# An antibody Fv against a DUF433 protein

Our starting design is an antibody Fv, modelled against a DUF433 domain-containing protein from Planctomycetia.

Target: MSTTLETTLVRTPDTCGGRLRIDGTRMTVGHIVWLTRQGLSAEQIVEQHPQRTLGEIHTVLAWYYDHREAFDAEMAEDNECDEAAARQWADKAS

Starting design: VH: EVQLVQSGAEVKKPGASVKVSCKASGFKFTHYKTHWVRQRPGQGLEWIGWIQIIDLFTMFDPKFQGKARITVDASISTAYLELSRLRSDDTAVYYCSRFNLAYWGQGTLVTVSS VL: AVVMTQTPLSLPVTLGQPASISCKSSQSLDSDFKPPNLNWFQQRPGQSPKRLIYLVSNRDSGVPDRFSGSGSGTDFTLKISRVEAEDLGVYYCWQSNHYPPTFGQGTKLEIK

A model of the two together, with the target as the first chain:
Amino acid sequence: MSTTLETTLVRTPDTCGGRLRIDGTRMTVGHIVWLTRQGLSAEQIVEQHPQRTLGEIHTVLAWYYDHREAFDAEMAEDNECDEAAARQWADKAS
Amino acid sequence: EVQLVQSGAEVKKPGASVKVSCKASGFKFTHYKTHWVRQRPGQGLEWIGWIQIIDLFTMFDPKFQGKARITVDASISTAYLELSRLRSDDTAVYYCSRFNLAYWGQGTLVTVSS
Amino acid sequence: AVVMTQTPLSLPVTLGQPASISCKSSQSLDSDFKPPNLNWFQQRPGQSPKRLIYLVSNRDSGVPDRFSGSGSGTDFTLKISRVEAEDLGVYYCWQSNHYPPTFGQGTKLEIK
């Protein structure tokens, strides 16, 4: 017998460019990973995004660590496409 | 060194199917999307779709939805494009490509004629 | 789908002279803080395409600095400061800001 988690990760063609996300939301796995790389705990992520739950965040992180190398490569592809946008945001914030 | 090596040319009759292979080396196969692009004789490039290897999710240009199928065999680092119900206007060179179209296979000519 | 319109479709040039290729999109490729995912490709006769430029203006490794890209919104340009014989072929723009991603129809660069 097996059990399943309530949090589902999905891709759909017309949402977030097909990026992996929490089902029913626009919160991508890549965004959550990026937030943890900025030093946020799961609790702090929920504080910033109060519609999310710790169960959702931990489901994302568990999935990420099980697929780390391949998903890091996906994020690097995505970052190549978004590199200049990140720089423009940093410039505006200063 | 990154290499994408495709299967050889195919000749098919209208109504048939074809399956083109793209073997990758130089990257871990599970890294990066694999794209498929076609070029009909004397015409430009047309994006067909891509597959994300990590979870096998595919996206297609709507005009290829239901016509094209993309699959993989990770044990031999190979992606496939399958085209069904071929018509003469499906005659084209079919390319695979990876890493935001930075790396390209040599192309596979598929000729559909009666 | 976003239509990418290139002009000219055929560009006869004299070696050593500059060349300029326009690519216009039917919808803006800009958003507030995200630059266009606008790439340029070169296809020499009988060869596979080769990516020259990504994110409007970034040259890929090994691409000569005589190639430059610019633009924003709906208007983008690829320039070659001095055309060499190896530059002859067809050039394509490509966008991936909007689903589905689409190519321009191509510009053939040829000797006068």

Every structure and binding effect here comes from computation, and none is an experimental finding. Binder residues carry H: or L: for heavy or light chain, target residues have no prefix, and numbering is sequential along each chain.

The heavy chain lies along an acidic helix, where H:K28 pairs with E69 and H:K33 with E77 and D78. CDR-H2 reaches across to the loop from R11 to P13, while the light chain meets E80 and C81. We compare each variant with the baseline, the best design so far.

## CDR-H2 and the target's loop

We begin with H:F57P, and the predicted affinity falls sharply. The phenylalanine rests against R11, T12 and P13; with proline, the complex cannot be placed reliably. Losing that broad ring, or constraining the backbone, could be responsible.

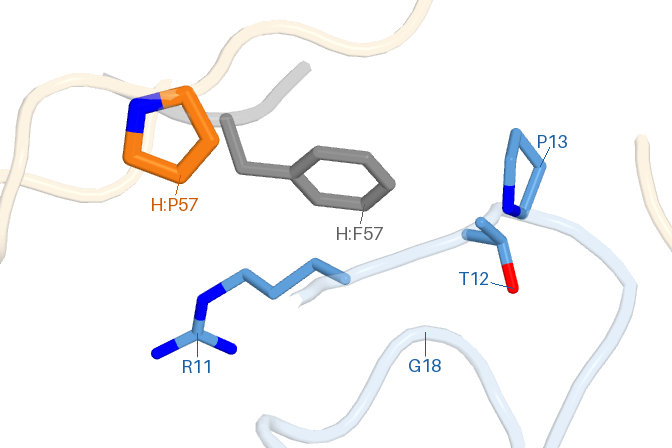
H:F57P beside R11, T12 and P13, with the old side chain gray, the new one orange and target residues blue. Here and below, any dashes link polar atoms that lie close in one sampled model; a bond that most other predictions lack is treated as absent in the text.

Introduce H:I54Y and you get an improvement in predicted binding. Isoleucine touches W63, A70 and F71. Tyrosine keeps A70 and adds hydrogen bonds to R11 and E74, so its hydroxyl seems to suit the polar rim of this hydrophobic patch. The binder repositions, and H:N100 gives up its hydrogen bonds. This becomes the baseline.

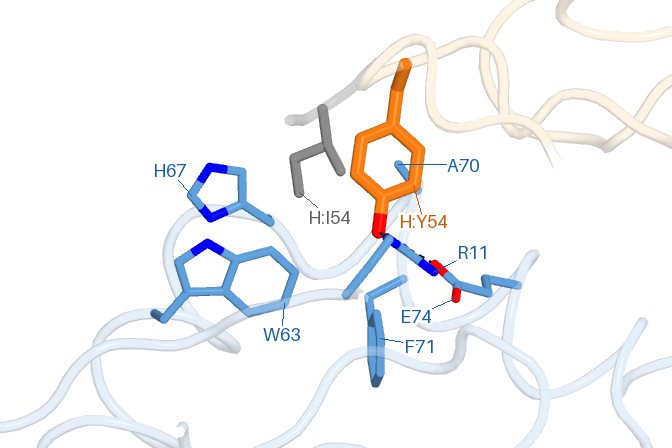
H:I54Y among R11, W63, A70, F71 and E74.

## Around the acidic helix

Our model suggests that L:N37G leaves recognition essentially unchanged. The asparagine hydrogen-bonds to N79, and glycine has no lasting contact. As the binder resettles, H:N100, L:R51 and L:Y54 engage E80, which may compensate. We keep the baseline.

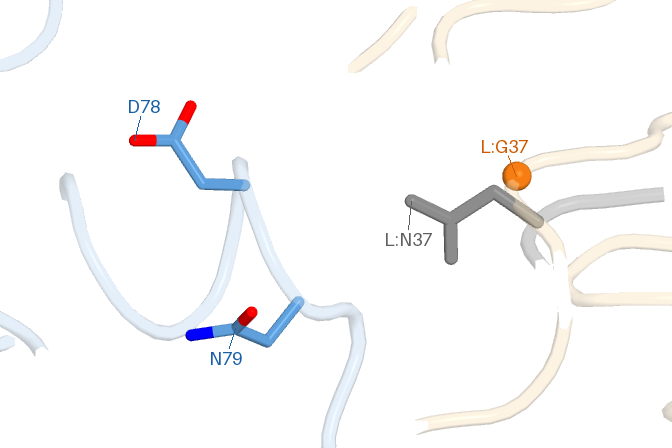
L:N37G near D78 and N79.

After H:F27D and H:K33F, the binder is predicted to hold on far more loosely, and no dependable arrangement emerges. Phenylalanine cannot replace the salt bridges from H:K33 to E77 and D78. H:F27 has no stable target contact, but a charge there might disturb its own loop. We cannot apportion the damage.

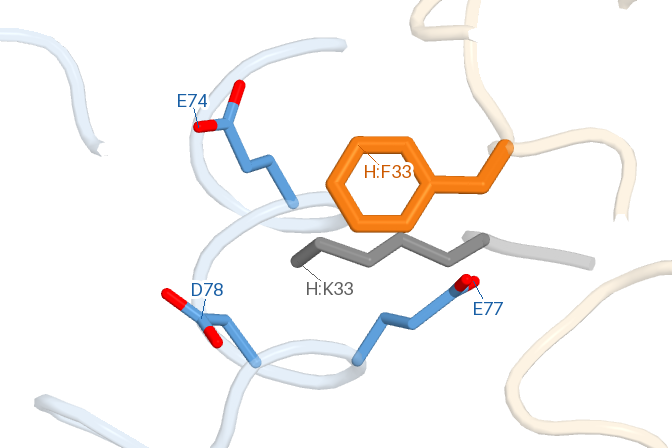
H:K33F beside E74, E77 and D78.

With H:F99P, binding is expected to stay level. Proline still touches E77, although the backbone hydrogen bond to it disappears. Neither that bond nor the aromatic ring seems essential here, and the baseline stands.

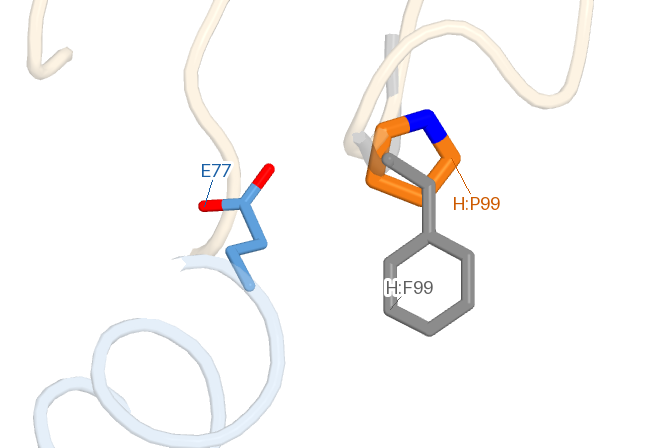
H:F99P beside E77, with the old binder overlaid on the new pose.

For H:G26K with H:Y54R, the affinity forecast is a decline. The glycine makes no regular contact, whereas the tyrosine bonds to R11 and E74. Losing those bonds is a plausible cause, but the variant's placement is too uncertain to read, and two things have changed.

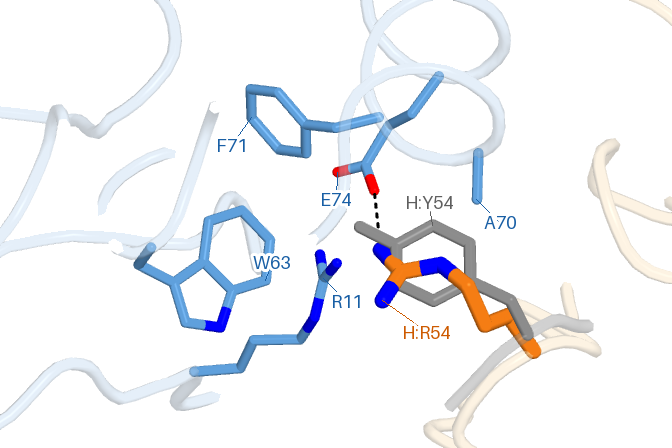
H:Y54R among R11, W63, A70, F71 and E74.

Bring in H:K33R with L:K34G and predicted binding improves. Arginine bridges to E74 and D78, where lysine bridged to E77 and D78, though it approaches the like-charged R11. Glycine gives up the light-chain lysine's contacts with N79 and E80. In the adjusted complex, H:H35 bonds to E77 and L:N37 to the D78 backbone. Neither substitution can claim the gain alone, and both enter the baseline.

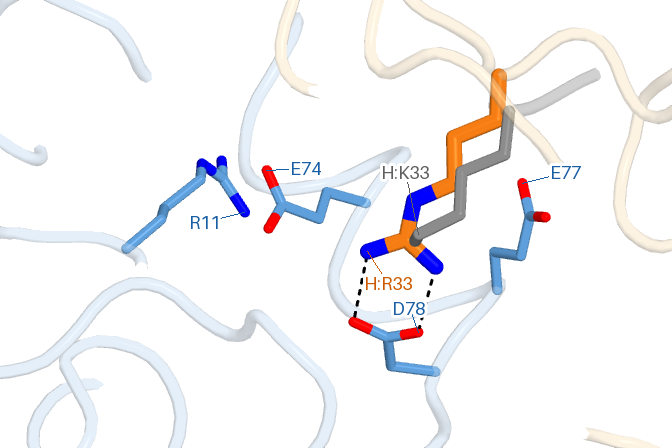
H:K33R among R11, E74, E77 and D78.

## CDR-H2 and its neighbors

Now take H:Y54R by itself: the model suggests that it hinders recognition. Tyrosine bonds to R11 and E74 and leans on W63 and A70, while arginine only grazes A70. A positive charge might look attractive near E74, but R11 is there too, and the hydrophobic patch probably prefers a ring. Tyrosine stays.

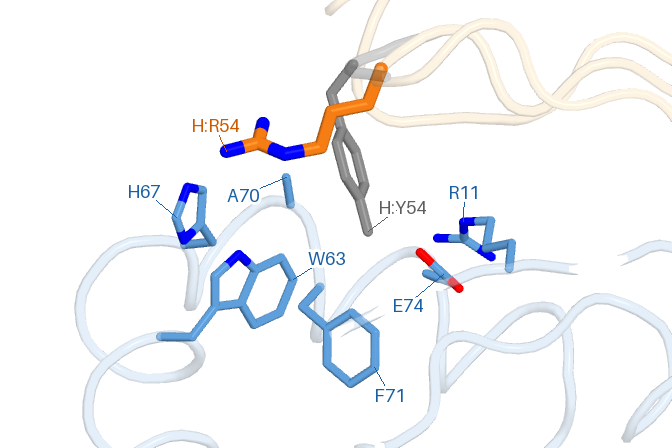
H:Y54R near R11, W63, A70 and E74.

After H:D55V and L:G34L, the modelled grip is about as tight as before. Valine touches R11 without the aspartate's salt bridge, and leucine brushes N79 and W89 where glycine had no steady partner. The salt bridge may be dispensable, or the effects may cancel. Neither substitution is kept.

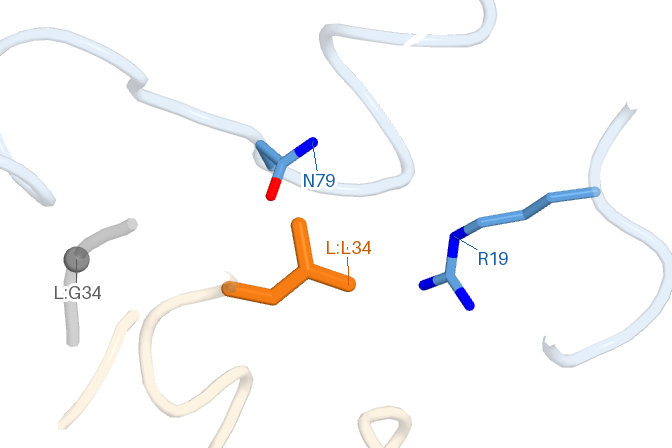
L:G34L near R19 and N79, with the old binder superimposed on the new pose.

Turn to H:N100A, and binding is again expected to hold level. Both asparagine and alanine simply sit against E77, so the amide apparently adds little in this arrangement. The baseline is unchanged.

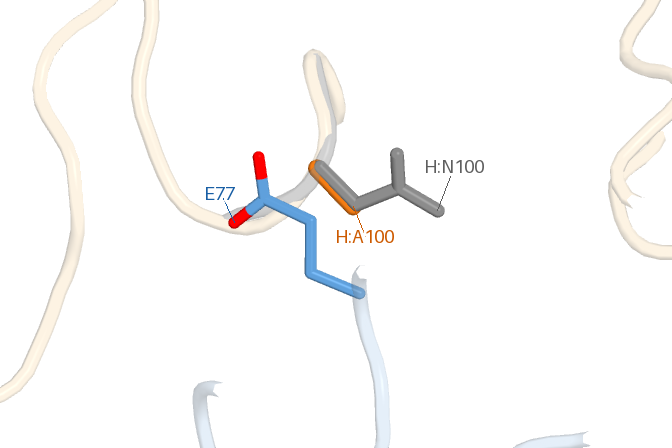
H:N100A beside E77, with the old binder overlaid on the new pose.

## CDR-H1, CDR-L1 and the surrounding contacts

For H:R33K with L:P36T, predicted affinity rises. Lysine regains its salt bridge and backbone hydrogen bond to E77, keeps D78, and avoids arginine's close approach to R11. H:H31 now meets A73, and H:Y32 and H:F99 meet E77. Neither proline nor threonine at L:36 contacts the target consistently, so any effect there is presumably through loop shape. We carry both forward, with the credit shared.

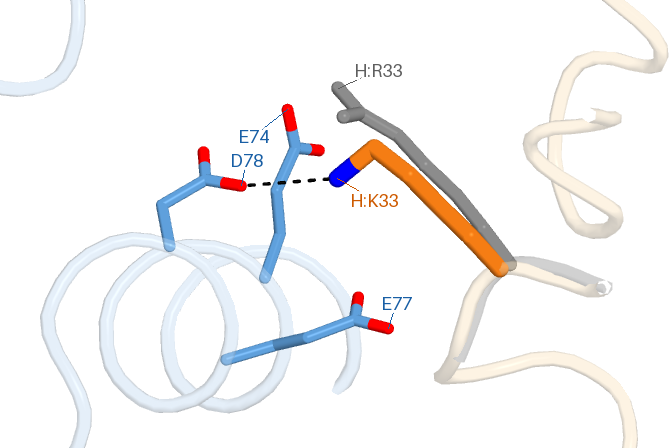
H:R33K near E74, E77 and D78, with the old binder superimposed on the new pose.

Introduce H:F57N with L:L55N and you get a large decline in predicted binding. At H:57, asparagine keeps R11 but loses T12 and P13. At L:55, leucine's contact with E80 dwindles to a light touch on E80 and C81. Either may matter, though the result agrees with the proline variant in suggesting that H:57 needs a broad surface.

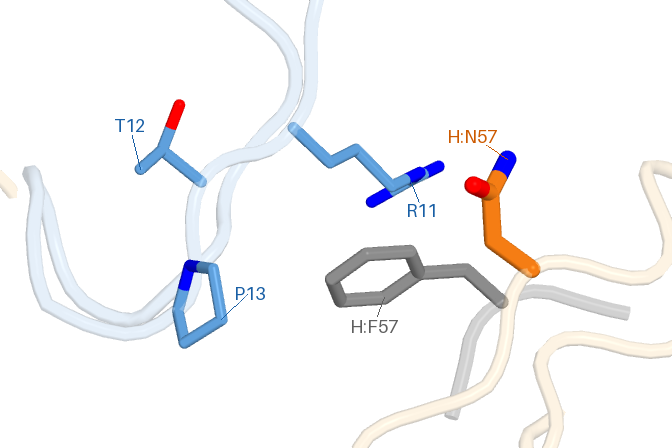
H:F57N beside R11, T12 and P13.

Our model suggests that H:K33R with L:P35N weakens recognition. Proline merely touches N79, while asparagine adds hydrogen bonds to N79 and the C81 backbone. Yet arginine again trades E77 for E74 and nears R11, and H:H31, H:Y32 and H:F99 lose helix contacts. Extra hydrogen bonds do not guarantee a better prediction, and the baseline stays.

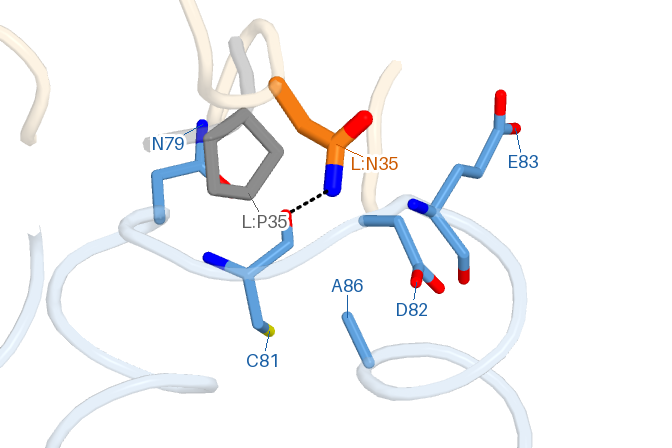
L:P35N near N79 and C81, with the old binder overlaid on the new pose.

After H:Y32W and H:Q52L, the computed hold is looser. Tryptophan keeps tyrosine's contacts with A73 and E77 and adds a bond to the A73 backbone. Leucine sits against E74, which glutamine only skimmed. The contacts do not explain the loss, although a hydrophobic group beside a carboxylate could be costly. We keep neither.

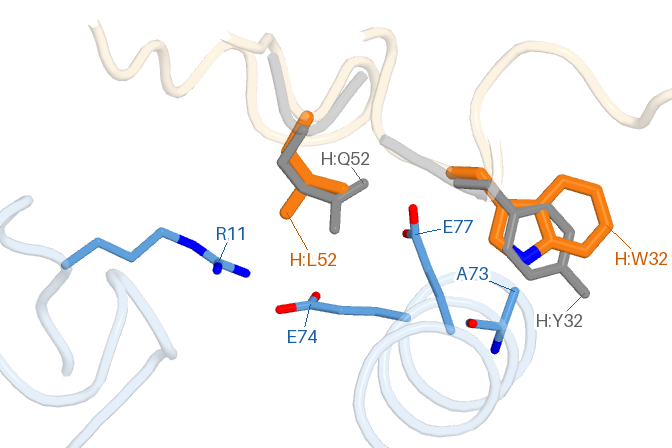
H:Y32W and H:Q52L near R11, A73, E74 and E77.

When H:K33R is paired with L:G34L, binding is expected to drop steeply. Arginine again swaps the E77 salt bridge for E74 and approaches R11. Leucine presses against C16 and R19, where glycine only grazed R19. Meanwhile, L:D32 loses its salt bridge to R26, and L:F33 leaves C16 and G17. Leucine may crowd this loop, but it was tolerated in an earlier combination, so context probably matters. The baseline stands.

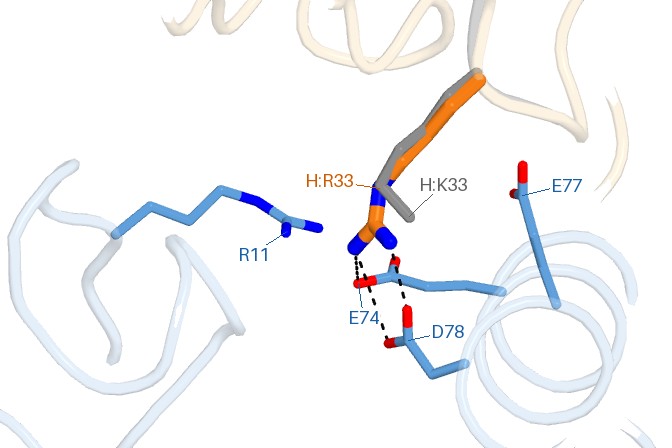
H:K33R beside R11, E74, E77 and D78.

## The complex as a whole

The best design carries H:I54Y, L:K34G and L:P36T. It is predicted to bind far better than the start, with a confidently modelled interface.

Final design: VH: EVQLVQSGAEVKKPGASVKVSCKASGFKFTHYKTHWVRQRPGQGLEWIGWIQIYDLFTMFDPKFQGKARITVDASISTAYLELSRLRSDDTAVYYCSRFNLAYWGQGTLVTVSS VL: AVVMTQTPLSLPVTLGQPASISCKSSQSLDSDFGPTNLNWFQQRPGQSPKRLIYLVSNRDSGVPDRFSGSGSGTDFTLKISRVEAEDLGVYYCWQSNHYPPTFGQGTKLEIK

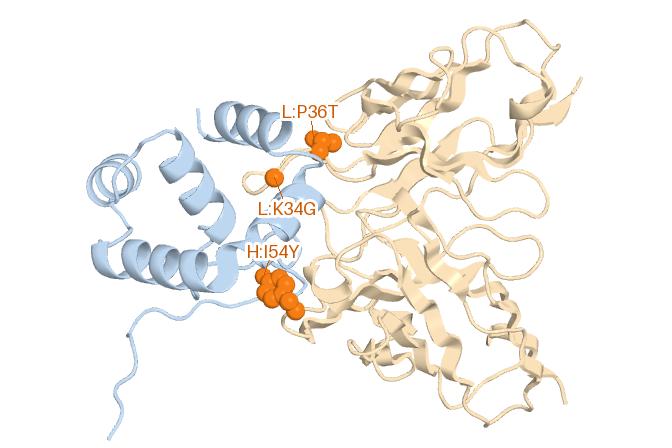
The final complex, with the target pale blue, the binder pale orange and side chains that differ from the start as orange spheres.

So what does this target want? The predictions favor aromatic side chains in CDR-H2: tyrosine at H:54, touching W63 and A70 while bonding to R11 and E74, and phenylalanine at H:57, across R11 to P13. They also favor a positive charge at H:33 for the acidic helix. Lysine suits the final setting, although arginine appears in one improved variant and the two are never compared alone.

In the light chain, the favored design has glycine at L:34 and threonine at L:36, neither tested singly. L:D32 pairs with R26, L:F33 covers C16, G17 and R19, and L:R51 pairs with E80. L:37, H:99 and H:100 tolerate the substitutions tried.

Above all, the predictions argue against arginine at H:54 and proline at H:57. On the weaker evidence of paired substitutions, they also discourage a small polar residue at H:57 and removing the charge at H:33.